# Fitting a helical minibinder to a STAS/SEC14 domain-containing protein

A phenylalanine projecting from a helix was the most distinctive residue of this site on a STAS/SEC14 domain-containing protein from Cytophagales. The site also offered a leucine, several prolines and a few charged side chains. All structures and binding effects described here were computed, and none should be taken as a laboratory result.

Target sequence, possibly a single domain of the protein: MISKSARSLYFENSIGRIWEEPEGFLRLEYRAGLREPVQFRALLTHAVQALSRRRWEKMLVDQREMAPLSPGEQEWMATEWLPRAVQEGGYRYGAILIANNVFARLAMNQYVMASRGQSHAYRTFETEETAVAWLLAQPKPLG

Starting binder of 64 residues: SREELLRRLFRAYRRYNRLADRWDRYLSENGDDDDSEEAKRLKRQVRRALEELFRLNQEYEASQ

Predicted starting complex, target first:
């Protein structure tokens, strides 16, 4: 019997991993610990490239082990990364597995509020099952 | 006390943010050179600040 281990590793560095899920969404996993700025930007840039290559619109973002986003990371994501993810990557639906650390949750909420008005949707979840269910319920691209 | 722990926790969070921003600014202004002595020193400071933040968070949660 073939397991659901059909997900494919797209990219990995010191701060995280990007998997391509067979159901048609990216899984972005943050590792614990400090994030080097160059590696942070590289991980997120590769996420945009993966969405664009697959013509996918959906991401599951696992933040459970994540250290809080710094103010600089929040600003770069809101002003540089997210517009590119939407325009170049086609990013529309992000399901966030909430971080275990309360300050990491606070920092992510601050970023989400600062990024409202874009054509994408973020939603937070406590369990992977509910996050995946929500993502799969969102509209598929026409074609 | 739990109140005193909470104050220390928020102070640790603000310190982490300030140091992380200093590190990021330094790298941005110096061509992302993460091997200089200054970059290494800032990274160690941020790492210690993050460790202290998580340590205090665990202590605070255990005090409930």
């Amino acid at each position: 019997m073939i397991s659901k281990s059909a997900r494919s590793l797209y990219f990995e560095n010191s701060i995280g991993r990007i998997w391509e899920e067979p159901e048609g969404f990216l899984r972005l996993e943050y590792r614990a610990g400090l994030r080097e700025p160059v590696q942070f930007r590289a991980l997120l840039t590769h996420a945009v490239q993966a969405l664009s290559r697959r013509r996918w619109e959906k991401m599951l973002v696992d933040q459970r082990e994540m250290a809080p986003l710094s103010p600089g990371e929040q600003e770069w994501m809101a002003t540089e990364w997210l517009p590119r993810a939407v325009q170049e990557g086609g990013y529309r639906y992000g399901a966030i597995l909430i971080a275990n650390n309360v300050f990491a949750r606070l920092a992510m909420n601050q970023y989400v509020m600062a990024s409202r008005g874009q054509s994408h949707a973020y939603r937070t979840f406590e369990t992977e099952e509910t996050a995946v269910a929500w993502l799969l319920a969102q509209p598929k691209p026409l074609g | 006390s739990r109140e005193e722990l909470l104050r220390r926790l928020f102070r640790a969070y603000r310190r982490y943010n300030r140091l992380a921003d200093r590190w990021d600014r330094y790298l941005s202004e110096n061509g992302d050179d993460d091997d200089s002595e200054e970059a290494k020193r800032l990274k160690r400071q941020v790492r210690r600040a993050l460790e202290e933040l998580f340590r205090l968070n665990q202590e605070y949660e255990a005090s409930q």

The binder presented two helices joined by a loop. Its Leu9, Phe10, Tyr13 and Leu53 gathered around that phenylalanine, target Phe103. Binder Trp23, Val46 and Leu50 met the target loop carrying Leu34, while binder Asp24 and Asp32 paired with target Arg41. Each round started from the working design, meaning the best one found up to that point.

## Round 1: p.Ala20Gly and p.Leu50Pro

Together, p.Ala20Gly and p.Leu50Pro were predicted to destabilize the complex severely. Binder Leu50, in the second helix, had rested against target Gly33, Leu34 and Ala67, while Ala20, in the first, had grazed target Ser70. The variant could not be placed reliably. Proline lacks the amide hydrogen that a helix needs and glycine makes the backbone flexible, so both folding and packing may have suffered. The starting design was retained.

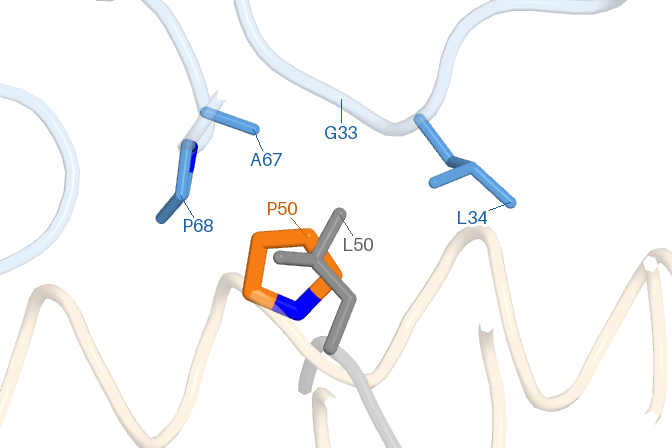
Binder p.Leu50Pro, with the old side chain in gray, the new one in orange, and target Gly33, Leu34, Ala67 and Pro68 in blue. Throughout, dashed lines are the polar contacts of just the one model drawn; some don't hold up in repeat predictions, and the text doesn't count them.

## Round 2: p.Leu9Val and p.Leu50Thr

The pair p.Leu9Val and p.Leu50Thr was predicted to impair binding greatly and was dropped. Binder Leu9, in the first helix, had touched target Phe103, but no dependable arrangement emerged for the variant. Valine and threonine are shorter than leucine and branch next to the backbone, which could have cost both reach and helix stability.

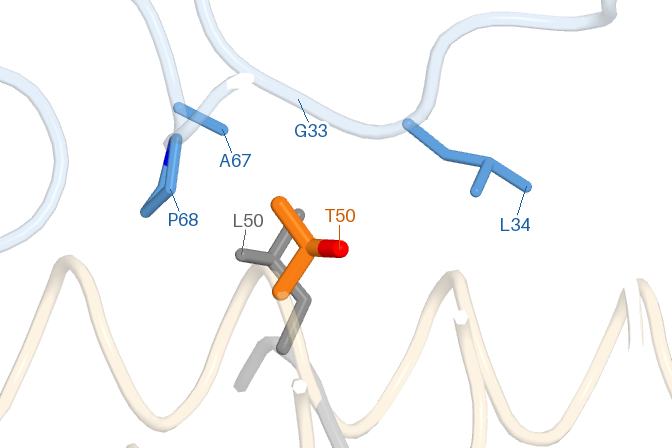
Binder p.Leu50Thr beside target Gly33, Leu34, Ala67 and Pro68.

## Round 3: p.Phe10Ile

On its own, p.Phe10Ile left predicted binding essentially unchanged. The binder's phenylalanine, in the first helix, had lain against target Phe103, whereas isoleucine only brushed it. Close contact between these rings therefore seemed dispensable. The working design kept Phe10.

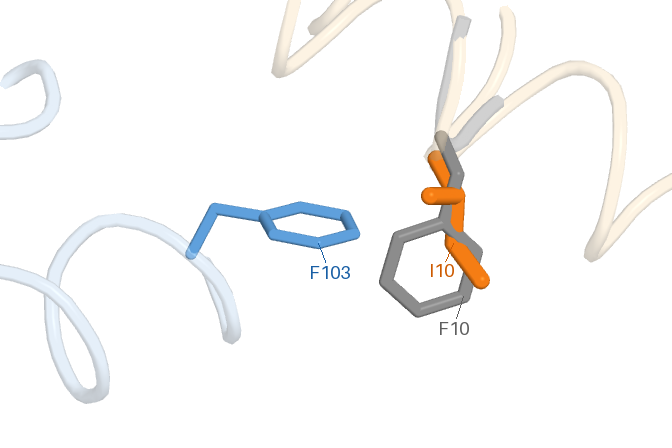
Binder p.Phe10Ile beside target Phe103.

## Round 4: p.Leu27Glu, p.Asp32Glu, p.Asp34Asn and p.Leu50Gln

Combining p.Leu27Glu, p.Asp32Glu, p.Asp34Asn and p.Leu50Gln was predicted to destabilize the complex markedly. Binder Leu27 had covered target Pro37, and loop residue Asp32 had touched target Val38 while forming a salt bridge with Arg41. Neutralizing binder Asp34 might have eased repulsion from target Glu36, but the variant had no trustworthy placement in which to check this. Putting polar groups at two nonpolar contacts was a plausible cause of the loss, and the set was discarded.

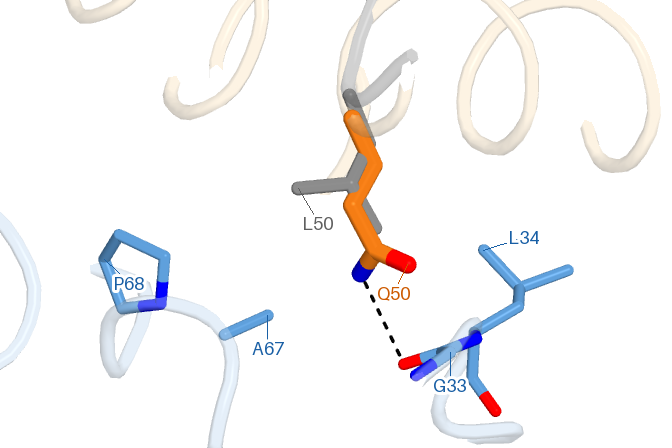
Binder p.Leu50Gln with target Gly33, Leu34, Ala67 and Pro68.

## Round 5: p.Leu9Gln, p.Ala20Asn, p.Asp34Glu and p.Val46Lys

The replacements p.Leu9Gln, p.Ala20Asn, p.Asp34Glu and p.Val46Lys were predicted to impair binding and were not kept. Binder Gln9 still met target Phe103 and Lys46 still met target Leu34, although both now offered polar ends to hydrophobic partners. Binder Asn20 settled against target Ser70, and Glu34 remained near the like charge of target Glu36.

Elsewhere, binder Tyr16 and Asp21 lost their hydrogen bonds to the target backbone, and Trp23 lost contact with target Leu34. New contacts from binder Tyr16 to target Leu34 and from binder Asn57 to target Asn101 apparently did not compensate.

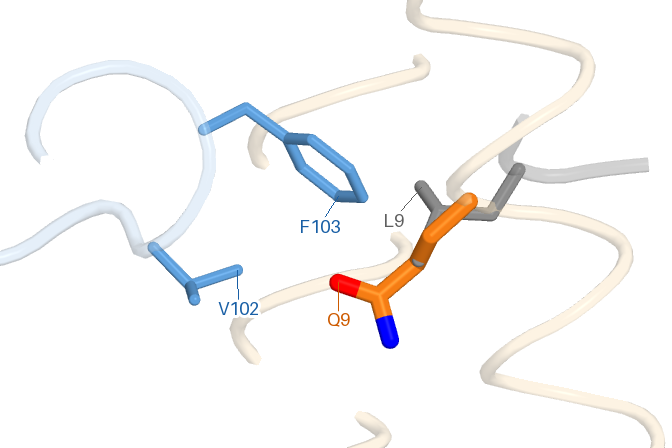
Binder p.Leu9Gln near target Val102 and Phe103.

## Round 6: p.Tyr16Leu and p.Leu50Phe

With p.Tyr16Leu and p.Leu50Phe, the complex was predicted to be strongly destabilized. Binder Tyr16, in the first helix, had leaned on target Pro68 and hydrogen-bonded to its backbone, a bond that a leucine side chain cannot make. Phenylalanine kept position 50 hydrophobic but may have been the wrong shape. The variant's position was too uncertain to separate these explanations, and the working design stood.

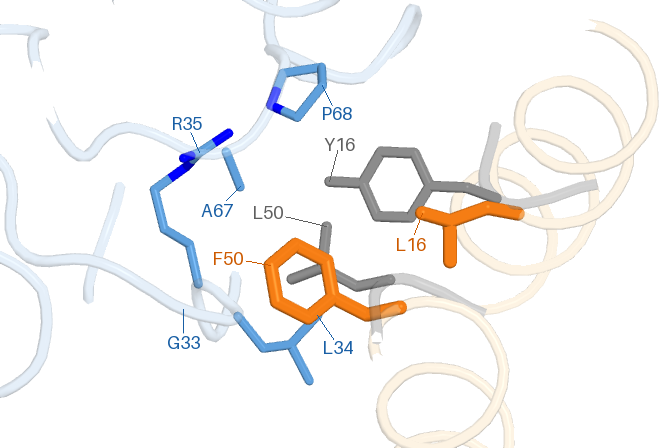
Binder p.Leu50Phe and p.Tyr16Leu, overlaid on the earlier design's pose, with target Gly33, Leu34, Arg35, Ala67 and Pro68.

## Round 7: p.Lys43Arg and p.Val46Thr

The pair p.Lys43Arg and p.Val46Thr was predicted to improve binding. In the binder's second helix, Lys43 had touched target Leu34 and formed a salt bridge with Glu36. Arginine kept the bridge and lay against Glu36 itself, perhaps because its broad guanidinium group suits a carboxylate. Threonine, similar in shape to valine, preserved the contact with target Leu34, and binder Phe54 gained one with target Pro68. Neither replacement could be credited alone, and both entered the working design.

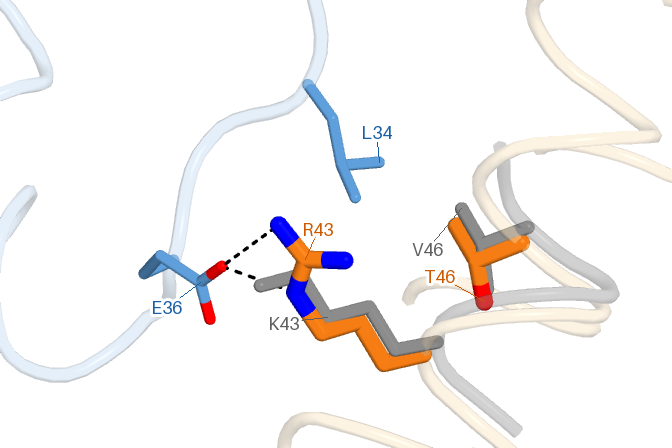
Binder p.Lys43Arg and p.Val46Thr facing target Leu34 and Glu36.

## Round 8: p.Arg43Ile

The single replacement p.Arg43Ile was predicted to impair binding sharply. Isoleucine gave up the salt bridge and packing with target Glu36 and only skimmed Leu34. At target Pro68, contact shifted from binder Phe54 to Leu53. Since nothing else was replaced, this was good evidence that position 43 needed a long, positively charged side chain. Arg43 stayed.

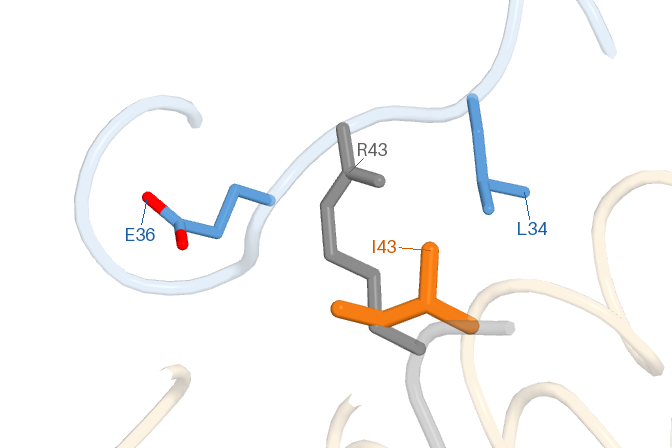
Binder p.Arg43Ile facing target Leu34 and Glu36.

## Round 9: p.Asn17Gly

Introducing p.Asn17Gly was predicted to stabilize the complex, and it was carried forward. The asparagine, in the binder's first helix, had pressed against target Pro71, whereas glycine made only glancing contact with Ser70 and Pro71. Binder Asp21 gained a hydrogen bond to target Ser70 and Leu53 gained contact with target Pro68, while binder Tyr16 lost its bond to that proline's backbone. Glycine usually weakens a helix, but removing the side chain may have let its neighbors settle more favorably.

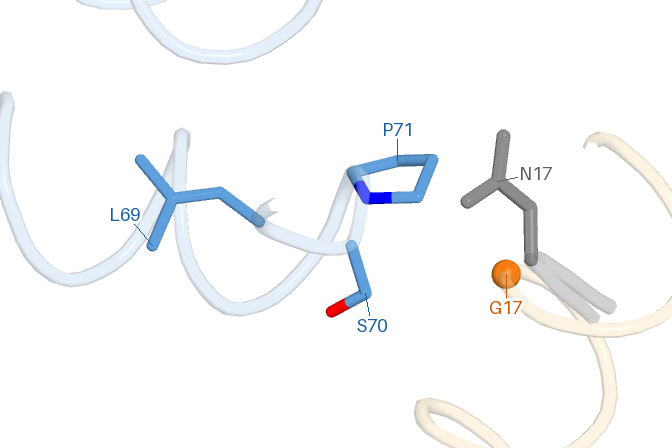
Binder p.Asn17Gly opposite target Leu69, Ser70 and Pro71.

## Round 10: p.Tyr16Leu, p.Asp21Asn, p.Asp32His and p.Leu50Met

As a group, p.Tyr16Leu, p.Asp21Asn, p.Asp32His and p.Leu50Met were predicted to destabilize the complex greatly and were set aside. Binder Tyr16 had by then made only faint contacts, but Asp21 had bonded to target Ser70 and the Gly72 backbone, and Asp32 had touched target Val38. No reliable bound arrangement was found. The loss of negative charge, or a poorer fit of flexible methionine against target Leu34 and Ala67, could have contributed.

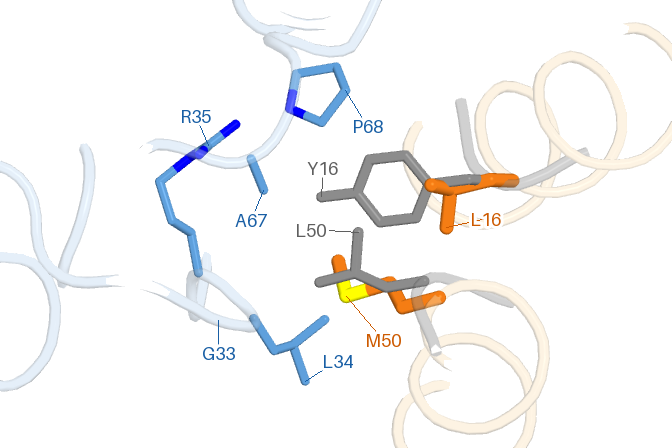
Binder p.Leu50Met and p.Tyr16Leu, superimposed on the earlier design's pose, with target Gly33, Leu34, Arg35, Ala67 and Pro68.

## Round 11: p.Asp35Glu

Predicted binding stayed about level with p.Asp35Glu. Neither side chain at this binder loop position made lasting contact with the target, and the charge was conserved. The replacement was not adopted.

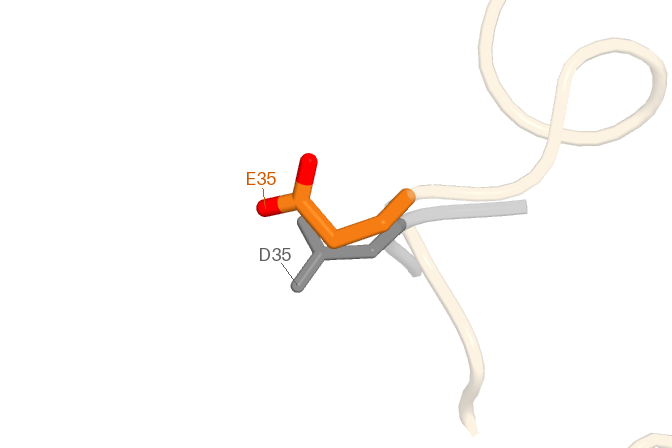
Binder p.Asp35Glu, with no target residue near enough to be drawn.

## Round 12: p.Asp21Leu, p.Asp32Leu, p.Asp34Lys and p.Leu50Gln

Together, p.Asp21Leu, p.Asp32Leu, p.Asp34Lys and p.Leu50Gln were predicted to impair binding severely. Binder Leu21 lost the hydrogen bonds to target Ser70 and Gly72, along with the contact with Pro71. In the binder loop, Leu32 still touched target Val38 and Lys34 found no regular partner.

Binder Gln50 hydrogen-bonded to the backbone of target Gly33 and Leu34 but no longer covered Ala67. Binder Tyr16 regained its bond to target Pro68, while Phe54 left target Asn101. The new bonds apparently could not repay the losses, and the working design was unchanged.

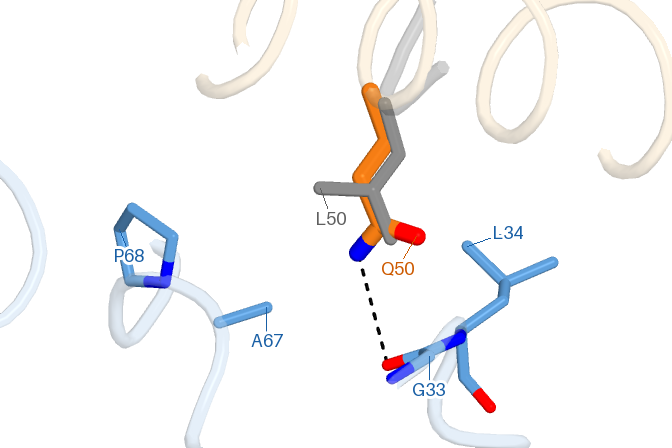
Binder p.Leu50Gln alongside target Gly33, Leu34, Ala67 and Pro68.

## Round 13: p.Phe10Ile, p.Tyr13Glu, p.Asp34His and p.Leu50Ala

The set p.Phe10Ile, p.Tyr13Glu, p.Asp34His and p.Leu50Ala was predicted to destabilize the complex heavily and was rejected. Binder Tyr13, in the first helix, had spanned target Pro68, Phe103 and Leu106. The variant's placement was unresolved, but a charge facing that nonpolar patch and a gap left by alanine at position 50 were the likeliest problems. Binder position 34 had lacked a steady contact, and Ile10 had been tolerated earlier.

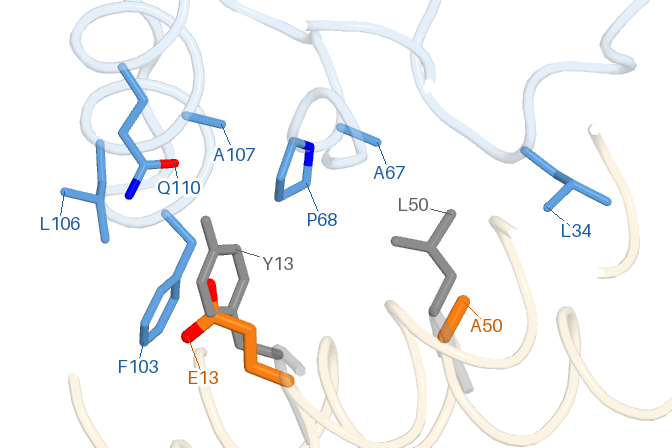
Binder p.Tyr13Glu and p.Leu50Ala, overlaid on the earlier design's pose, with target residues including Leu34, Ala67, Pro68, Phe103 and Leu106.

## Round 14: p.Tyr13Leu and p.Asp21Asn

Pairing p.Tyr13Leu with p.Asp21Asn was predicted to impair binding. Binder Leu13 still reached target Pro68 and Phe103 but not Leu106. Binder Asn21 kept the hydrogen bonds to target Ser70 and Gly72 yet lost contact with Pro71. Thinner packing at either position could have explained the decline, and neither replacement was kept.

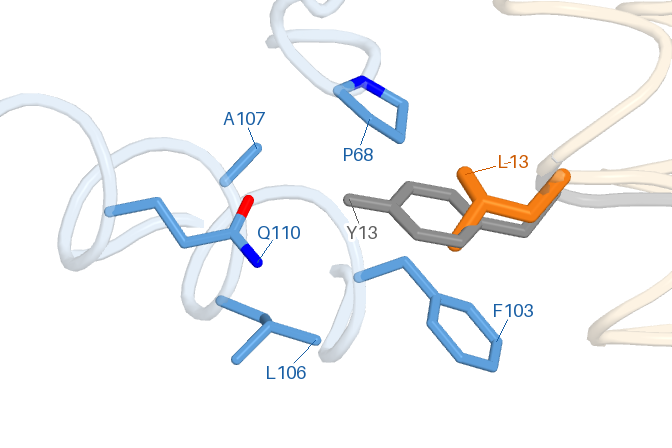
Binder p.Tyr13Leu among target Pro68, Phe103, Leu106, Ala107 and Gln110.

## Round 15: p.Tyr13Met, p.Trp23Phe, p.Arg47Leu and p.Asn57Tyr

With p.Tyr13Met, p.Trp23Phe, p.Arg47Leu and p.Asn57Tyr, binding was predicted to be greatly impaired. Binder Trp23, in the first helix, had stretched across target Leu34, Arg35, Glu36 and Pro37, whereas binder Arg47 and Asn57 had scarcely reached the target. The variant could not be positioned with confidence. Losing the broad rings of Tyr13 and Trp23 was a reasonable but unproven explanation. The working design remained as before.

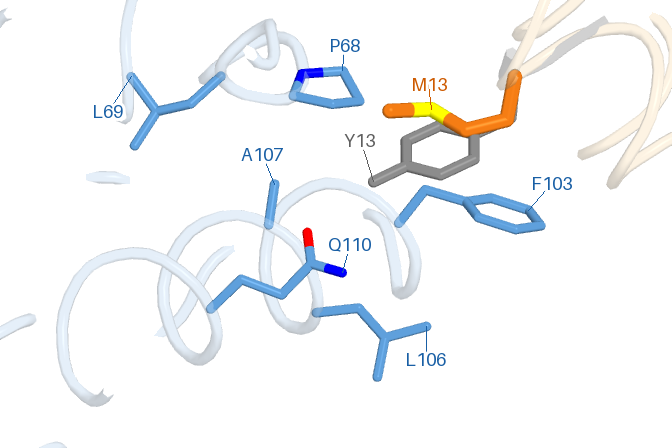
Binder p.Tyr13Met with target Pro68, Leu69, Phe103, Leu106, Ala107 and Gln110.

## Round 16: p.Phe10Tyr, p.Asp24Ser, p.Ser28Arg and p.Leu53Phe

Combining p.Phe10Tyr, p.Asp24Ser, p.Ser28Arg and p.Leu53Phe was predicted to stabilize the complex. In the binder's second helix, Phe53 kept leucine's contacts with target Pro68 and Phe103 and added Asn101, which binder Phe54 relinquished. Binder Tyr10 touched target Phe103 only lightly.

In the first helix, Ser24 stayed against target Pro37 but lost aspartate's salt bridge to Arg41. Binder Ser28 had hardly reached target Arg41, whereas Arg28 lay along it, despite their like charges, and formed a salt bridge with target Glu80. Wider aromatic coverage, the new charge pair or both may have helped. All four replacements joined the working design.

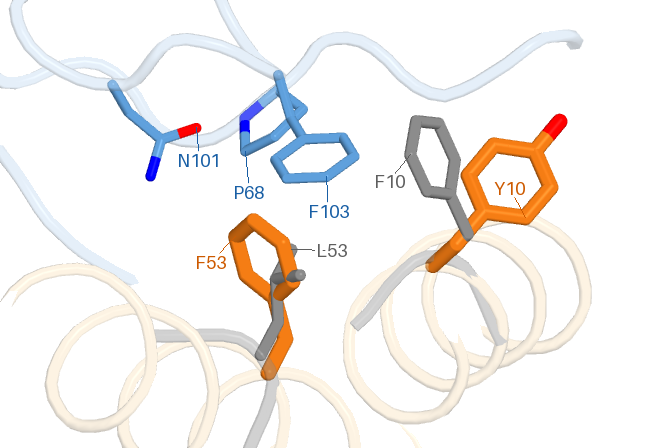
Binder p.Leu53Phe and p.Phe10Tyr around target Pro68, Asn101 and Phe103.

## Round 17: p.Ser36Thr

The replacement p.Ser36Thr was predicted to make no appreciable difference to binding. Neither serine nor threonine at this binder loop position engaged the target consistently, so the extra methyl group presumably had little to act on. Ser36 was retained.

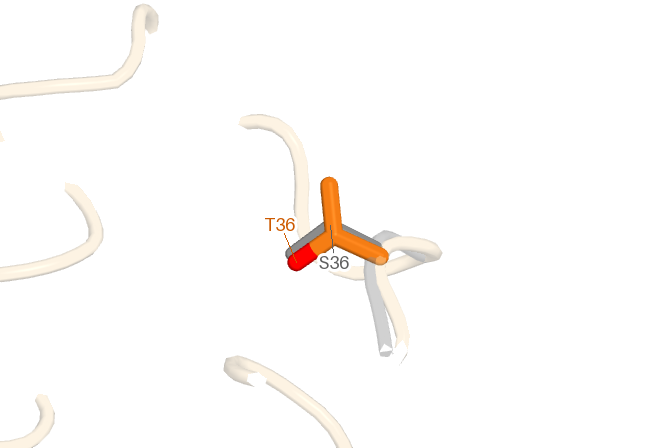
Binder p.Ser36Thr, with no target residue close enough to appear.

## What the target favored

The best design overall carried p.Phe10Tyr, p.Asn17Gly, p.Asp24Ser, p.Ser28Arg, p.Lys43Arg, p.Val46Thr and p.Leu53Phe. Together these were predicted to improve binding greatly over the start, and the interface was modelled with confidence.

Final sequence: SREELLRRLYRAYRRYGRLADRWSRYLRENGDDDDSEEAKRLRRQTRRALEEFFRLNQEYEASQ

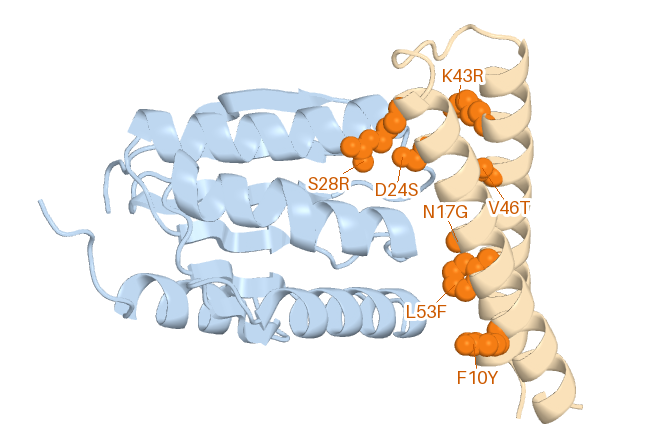
The whole final complex, with the target in pale blue, the binder in pale orange and the side chains that differ from the start as orange spheres.

The predictions favored broad nonpolar coverage of two target patches. Binder Tyr13 and Phe53 laid aromatic rings over target Pro68 and Phe103, with Leu9 alongside. Binder Trp23 and Leu50 covered the loop around target Leu34, joined by Thr46 and Arg47, while binder Ser24 and Leu27 met the nearby target Pro37. Every variant that replaced Leu50 fared far worse, so leucine was the safest choice there, although it was never changed alone.

Among polar contacts, the predictions favored arginine at binder position 43 facing target Glu36, and aspartate at 21 bonding to target Ser70 and Gly72, with glycine preferred to asparagine at nearby position 17. Salt bridges from binder Arg28 to target Glu80 and from binder Asp32 to target Arg41 completed the interface, though their separate value was untested.

The predictions argued most directly against trading the positive charge at binder position 43 for a short hydrophobic side chain. Less directly, they discouraged shrinking the rings at 13 and 23 or putting polar groups in place of the interface leucines. Isoleucine at position 10 and conservative replacements at loop positions 35 and 36 offered no predicted gain.